Reading an antibody interface on dynein light chain Tctex-type 1

The starting design is an antibody Fv that sits against helices of dynein light chain Tctex-type 1 from Digenea. All structures and effects here are computational, with each outcome decided by prediction rather than by an assay.

Target sequence: MSTVTPKDHLAPTPAALKFNTEEVESIIKKNLQNVIGQSAYAHEKTPQWARGIIEGCLDRLVKLSKPFKYIVNCTIAQKNGGGLYNASSCYWDNTKDDTCTVNWENKTMHVIVTVFAAGI

Starting design: VH: QVQLVQSGAEVKKPGASVKLSCKASGYTFTDYDMHWVRQAPGQSLEWLGWIMIELDTAQYSQKFQDRVTITRDTSARTSYMELSSLRSGDTAVYFCAREDWNPFSKYLDYWGKGTLVTVSS VL: DIQMTQSPDSLAVSLGERATINCKSSQSLVSPYLGKNSLAWYQQKPGQPPKVLIYWASNRVSGVPDRFSASGSGTDFTLTISSLQAADVAVYYCHQSLQLPYTFGQGTKVEIK

Structure prediction before any mutation:
Amino acid sequence: MSTVTPKDHLAPTPAALKFNTEEVESIIKKNLQNVIGQSAYAHEKTPQWARGIIEGCLDRLVKLSKPFKYIVNCTIAQKNGGGLYNASSCYWDNTKDDTCTVNWENKTMHVIVTVFAAGI
Amino acid sequence: QVQLVQSGAEVKKPGASVKLSCKASGYTFTDYDMHWVRQAPGQSLEWLGWIMIELDTAQYSQKFQDRVTITRDTSARTSYMELSSLRSGDTAVYFCAREDWNPFSKYLDYWGKGTLVTVSS
Amino acid sequence: DIQMTQSPDSLAVSLGERATINCKSSQSLVSPYLGKNSLAWYQQKPGQPPKVLIYWASNRVSGVPDRFSASGSGTDFTLTISSLQAADVAVYYCHQSLQLPYTFGQGTKVEIK
């Protein structure tokens, strides 16, 4: 019996359960397109846009069935010539935890969405 | 006009496999996900699995995990469902149904007409 | 898995009378982050695929007649047909989309008395 031979069975691997940045980025971008798309900035609509983006992202992330708790942050800023800088840092386990930030824009606004995924 | 056109009826023997197709038209295929649901004669609806079309990522009911495969071909705007190791209990009508990515209008809004699969011993 | 139980299994109602169908889930269908009930109602006529009537427990899909209404929250949900018509003879299913696998009730057959 070989004690060092990997199993040949294609059961879900640790990689299949790990954070996949391209996957999360696609989820974020799709929700941004569906909720805001080409809409012009309207301050009174920003709460519902942010809620919709966050809710849409969380729905998809949970349905990936990966072992994470998620935090989703959404910042919406009008394009008006002012600057915006956004940053975050996490003290956690880099082998289990991960994050993805999308900087998105249309003609009238910037939107920054960050997903934090904490391994369970 | 949204349409989901499913492949024709199949008659199979126990132990065989079947691969069904669901061709979409009238909408942007990658904006929706595809679910596969079956209904045995006189029974309720049973979810088999789904595929996130844009991500090419599928998940299956645990009951069917080892026998079902759901795929898609974006250039053909078609989803496929393959069920292997068929048994008489797999006799059913198999539906494809789409689900909107839009978080404000989520439900299975259009269904194909279904494909009857008969597994006769 | 979330179990969905409908009652009654079968219902006979006179034309023009009210039909009431109940659905109970084994756990709350309220999304913890959306605050909405992930529950839909489907109508299925013989030889046809299901057709959605209601989403988020109470929202009527566009084009669905006003005689269809629905209510409920958490684990208890109701579909009501206020004035039954011949075209409403069908099997009705509740469906949860809170988590995979998606699950359906066993169905309620509505007939004319």

Numbering runs sequentially along each chain. Antibody residues are marked VH or VL, and all others belong to the target.

VH D31 and VH E54 form salt bridges with K30, VH D33 with R60, and VH K106 with D59. In CDR-H3, VH W101, VH P103 and VH F104 lie against a surface that includes I27, V35, G52 and G56. VL Y33 and VL L34 rest on E55, while VH W50, VL L100 and VL Y102 surround K63. Each design is built on the current lead and compared with it.

Design 1. Q: What does VL S31→T do in CDR-L1? A: Predicted affinity rises, and this becomes the current lead. The serine has no steady contact, whereas threonine hydrogen-bonds to E55 and packs against it. Nearby, VL Y33 gains packing on R51 and I54 and a backbone hydrogen bond to E55, although VH F104 leaves G52. A better seating of the whole loop may matter more than any single bond.

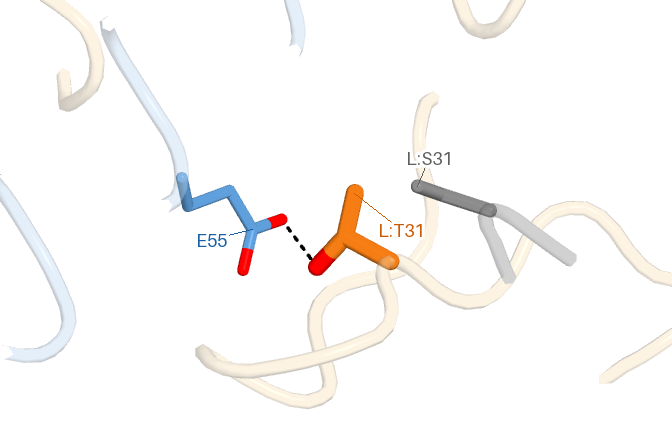
VL S31→T beside target E55, with the old side chain gray, the new one orange and the target blue. In every panel, a dashed line is a polar contact in that particular model; only those that persist from model to model count as bonds in the text.

Design 2. Q: How does VH Y107→R fare in CDR-H3? A: Predicted affinity holds level, so the swap is not kept. Neither side chain steadily touches the target. Elsewhere, VH F104 regains G52 and VL Y33 loses its backbone bond to E55.

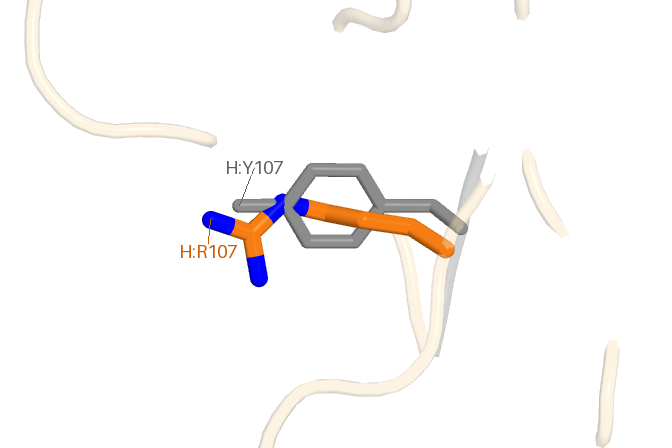
VH Y107→R, with no target residue near enough to draw.

Design 3. Q: What follows from VH D31→E + VL L34→T, one in each chain's first CDR? A: Predicted affinity falls. The longer glutamate keeps the charge but loses the salt bridge to K30. Threonine hydrogen-bonds to E55 but gives up leucine's packing on R51 and G52, and CDR-H3 slips off V35. Either swap could be responsible.

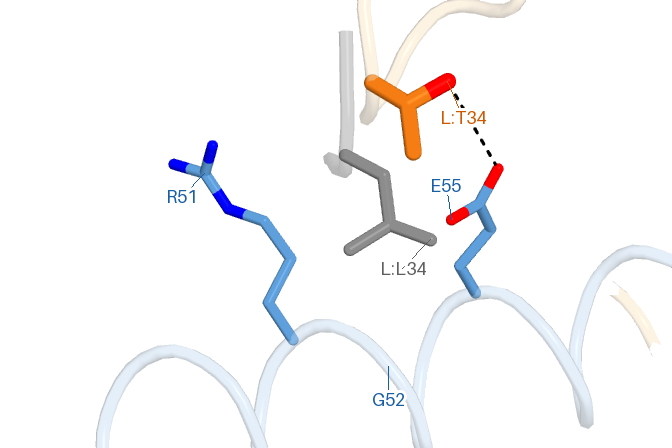
VL L34→T with target R51, G52 and E55.

Design 4. Q: What about VH A58→T + VH Y107→R, in CDR-H2 and CDR-H3? A: Predicted affinity rises, and both swaps join VL T31 in the current lead. Neither position steadily contacts the target before or after, so the effect is probably indirect. VH N102 gains a hydrogen bond to the N34 backbone, VH P103 settles on G52, and VH Q59 shifts its backbone partner from L64 to K63. Since the arginine alone is neutral, the threonine or the pairing seems to matter.

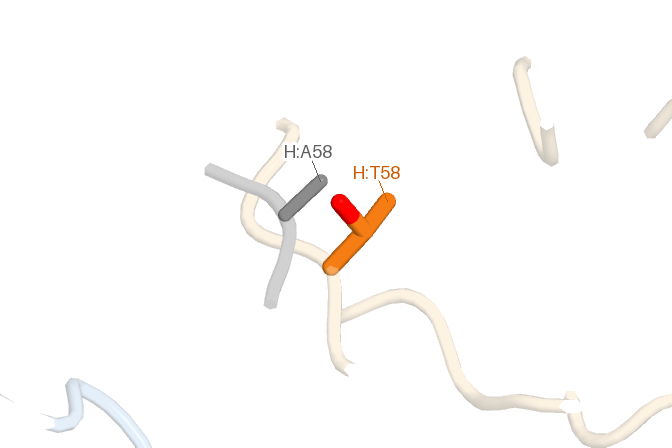
VH A58→T, with no target residue within drawing range.

Design 5. Q: What happens with VH P103→L in CDR-H3? A: Predicted affinity falls. Proline fits against V35, G52 and G56, while leucine keeps G52 and trades the others for E55. Glycines leave a shallow patch on a helix, which plausibly suits a compact ring that also stiffens the loop.

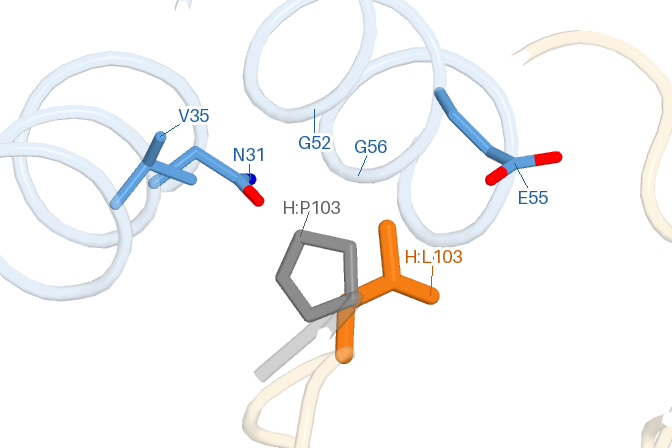
VH P103→L with target N31, V35, G52, E55 and G56.

Design 6. Q: How does VH L55→G in CDR-H2 compare? A: Predicted affinity hardly moves, and the lead stands. Leucine packs on E23 and I27, whereas glycine only grazes E23. That packing appears to contribute little.

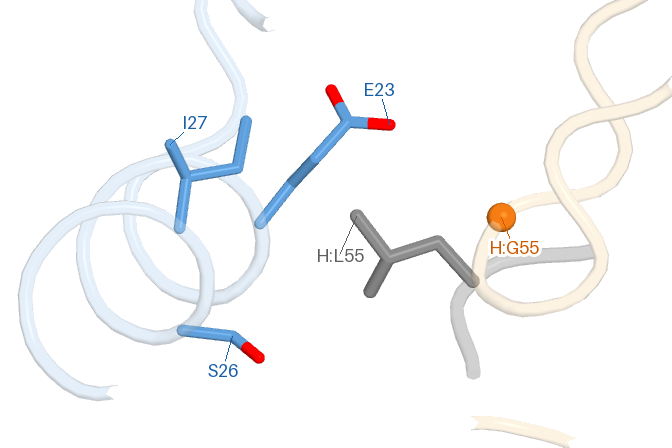
VH L55→G with target E23, S26 and I27.

Design 7. Q: What comes of VL T31→A? A: Predicted affinity is about the same, so threonine stays. Alanine loses the hydrogen bond and most of the contact with E55, and VL Y33 leaves R51. A new salt bridge from VH E99 to K63 may compensate. In this background, threonine's bond is evidently dispensable, so it is an uncertain explanation for the earlier gain.

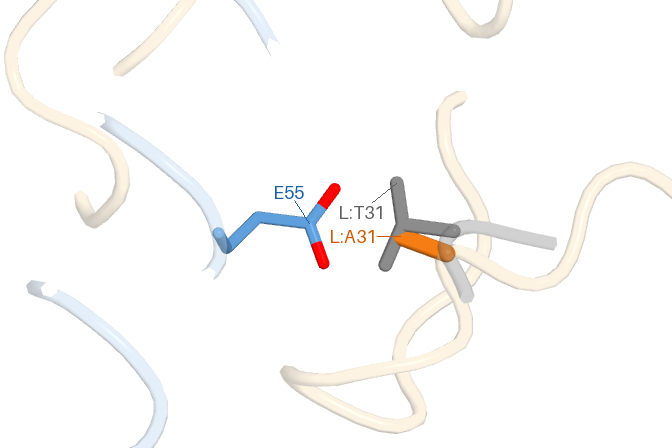
VL T31→A beside target E55.

Design 8. Q: How does VH T57→L + VL L98→I turn out, in CDR-H2 and CDR-L3? A: Predicted affinity falls. The new VH leucine keeps L64 and adds E23, while the VL isoleucine loses a faint contact with D59. VH E99 pairs with K63, but VH N102 stops packing on N34. These mixed changes do not clearly explain the decline or single out either swap.

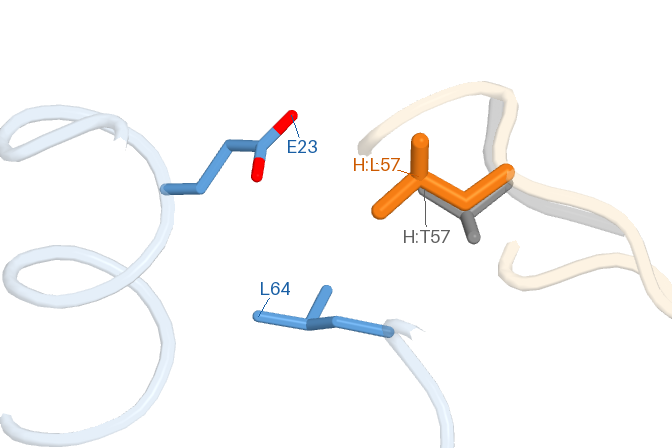
VH T57→L with target E23 and L64.

Design 9. Q: What is the effect of VH E99→W + VH N102→G, both in CDR-H3? A: Predicted affinity falls. Tryptophan makes no steady contact where glutamate brushed K63. Glycine gives up asparagine's packing on N34 and its hydrogen bond to that residue's backbone. The lost bond is a plausible cause, though the bulky tryptophan could also disturb the loop.

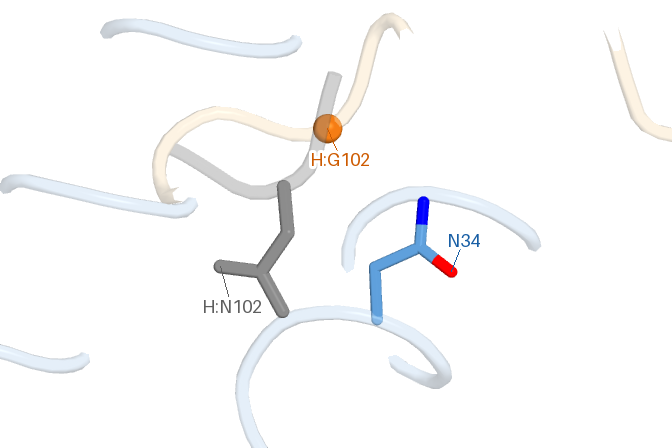
VH N102→G beside target N34.

Design 10. Q: What does VH F104→L do in CDR-H3? A: The modelled affinity is essentially unchanged, and the lead remains. Leucine keeps V35 but loses the ring's reach to Q48 and G52, and VH P103 also leaves G52. Hydrophobic cover of V35 may be enough here.

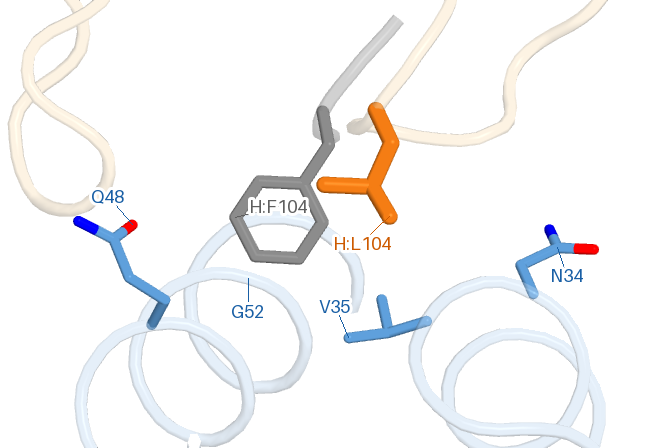
VH F104→L with target N34, V35, Q48 and G52.

Design 11. Q: How does CDR-H2 take VH L55→F + VH Q59→A? A: Predicted affinity stays level, and neither swap is kept. Phenylalanine lies on E22, E23 and S26 instead of E23 and I27, and alanine loses the hydrogen bond to the K63 backbone. VH M52 picks up E23 and I27 and VH W50 reaches L64, which may offset the losses.

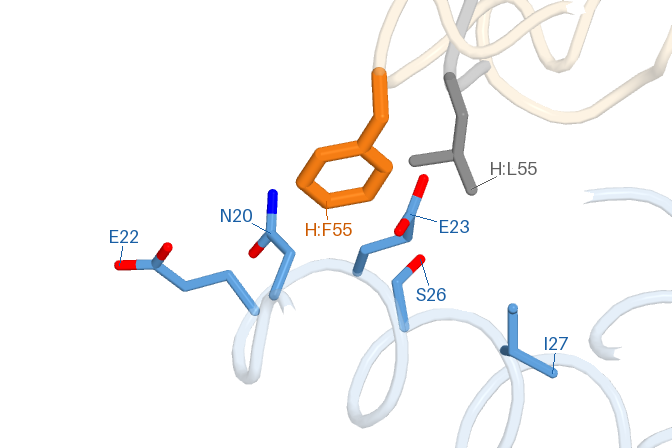
VH L55→F with target E22, E23, S26 and I27.

Design 12. Q: What results from VH N102→L? A: Predicted affinity falls. Leucine is similar in size and still packs on N34, but it cannot hydrogen-bond to the backbone. VH P103 loses G52, while VH E99 gains a salt bridge to K63. Both glycine and leucine lack the bond to N34, suggesting that asparagine's amide helps hold this loop in place.

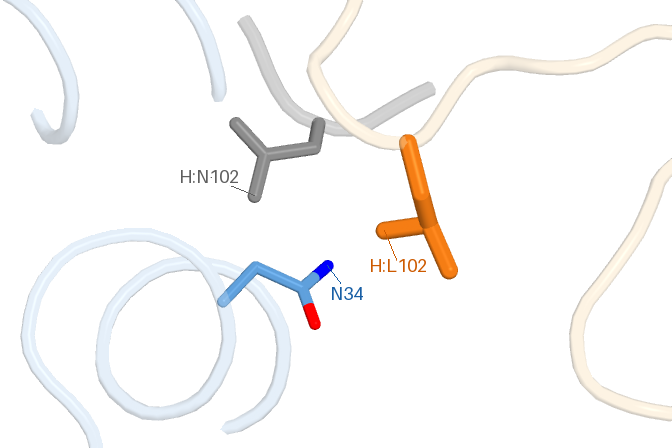
VH N102→L beside target N34.

Design 13. Q: What about VH D33→T + VH M52→Y, in CDR-H1 and CDR-H2? A: Predicted affinity falls sharply. Threonine forfeits the salt bridge to R60, and tyrosine abandons methionine's packing on R60 to bond with S26 and lie on K30. Contacts from VH L55 to I27, VH Q59 to K63 and VH W101 to N31 also disappear. Weakening the hold on R60 is a likely cause, but the swaps cannot be separated.

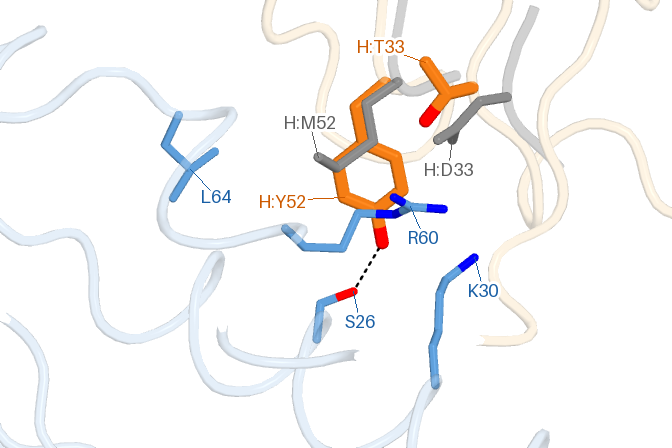
VH D33→T + VH M52→Y with target S26, K30, R60 and L64.

Design 14. Q: How does VH T57→R + VH F104→Y compare? A: There is no clear shift in predicted affinity, so the lead is unchanged. Arginine keeps L64 and forms a salt bridge with E23, but approaches the like charge of K66. Tyrosine keeps V35 and G52 and hydrogen-bonds to the Q48 backbone. Repulsion and the cost of shedding water may cancel the new polar bonds.

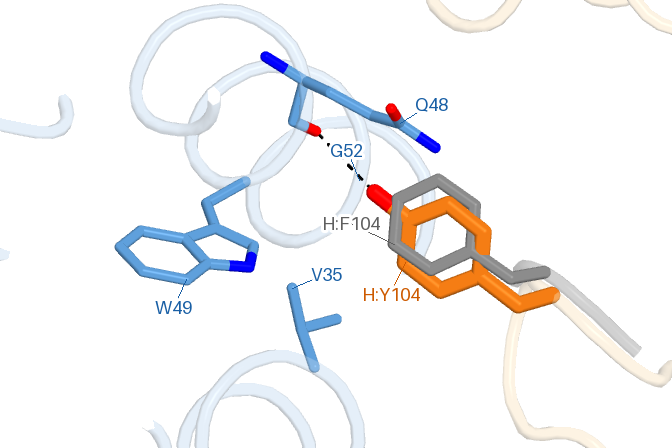
VH F104→Y with target V35, Q48, W49 and G52.

Design 15. Q: What follows from VL Y102→D in CDR-L3? A: Predicted affinity holds steady, and tyrosine stays. Its hydrogen bond to K63 disappears, and the shorter aspartate makes no steady contact despite its complementary charge. That bond seems to be optional.

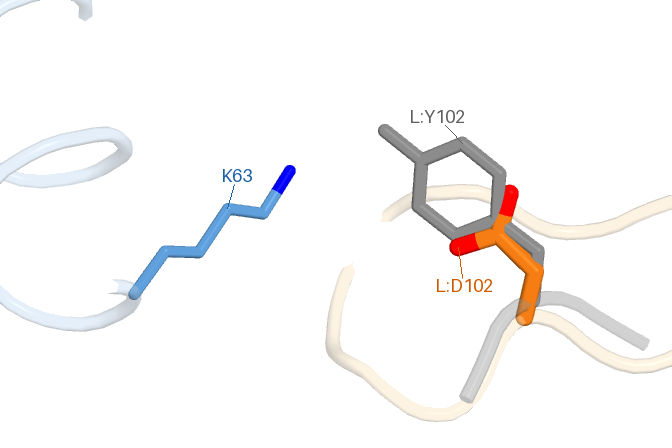
VL Y102→D near target K63.

Design 16. Q: What happens with VH P103→D + VL Y102→R? A: Predicted affinity falls steeply. No reliable bound arrangement emerges, so the new contacts are unknown. Aspartate could put a charge on the nonpolar patch that proline covers, and arginine could repel K63, tyrosine's former partner. Both ideas remain conjecture.

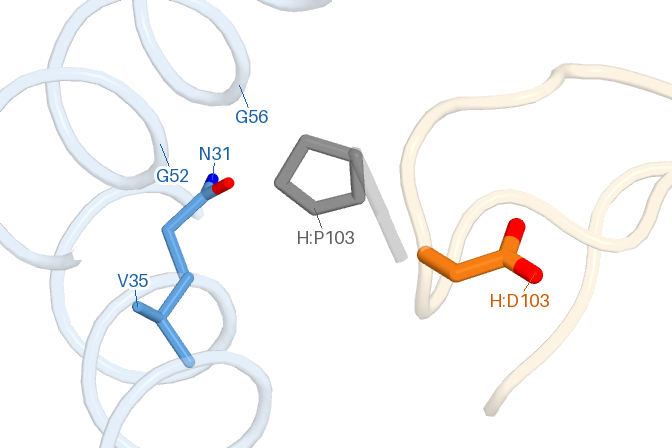
VH P103→D with target N31, V35, G52 and G56.

The best overall is design 4, carrying VL S31→T + VH A58→T + VH Y107→R. Its predicted affinity is far above that of the start, and its modelled interface is moderately confident.

Final design: VH: QVQLVQSGAEVKKPGASVKLSCKASGYTFTDYDMHWVRQAPGQSLEWLGWIMIELDTTQYSQKFQDRVTITRDTSARTSYMELSSLRSGDTAVYFCAREDWNPFSKRLDYWGKGTLVTVSS VL: DIQMTQSPDSLAVSLGERATINCKSSQSLVTPYLGKNSLAWYQQKPGQPPKVLIYWASNRVSGVPDRFSASGSGTDFTLTISSLQAADVAVYYCHQSLQLPYTFGQGTKVEIK

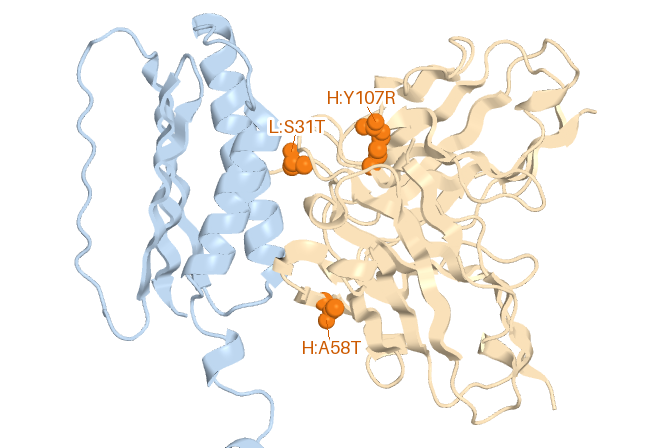
The final complex, with the target pale blue, the antibody pale orange and the changed side chains as orange spheres.

What does this target want from a binder? The predictions favor a CDR-H3 that fits closely, with compact proline at VH 103 over V35, G52 and G56, asparagine at VH 102 bonding to the N34 backbone, and a hydrophobic or aromatic side chain at VH 104 covering V35. They also favor keeping aspartates at VH 31 and VH 33 opposite K30 and R60, methionine at VH 52, and leucine at VL 34 against R51, G52 and E55, although those positions are only tested in pairs. VH W101 and VH K106 keep contacts with the target but are never varied.

Threonine at VL 31 and the VH T58 and VH R107 pairing are worth retaining, while VH 55 tolerates very different sizes and VL 102 can do without its hydrogen bond. The predictions argue against adding bulk or, less certainly, charge at VH 103, removing the amide at VH 102, and trading the contacts with R60 for new ones elsewhere.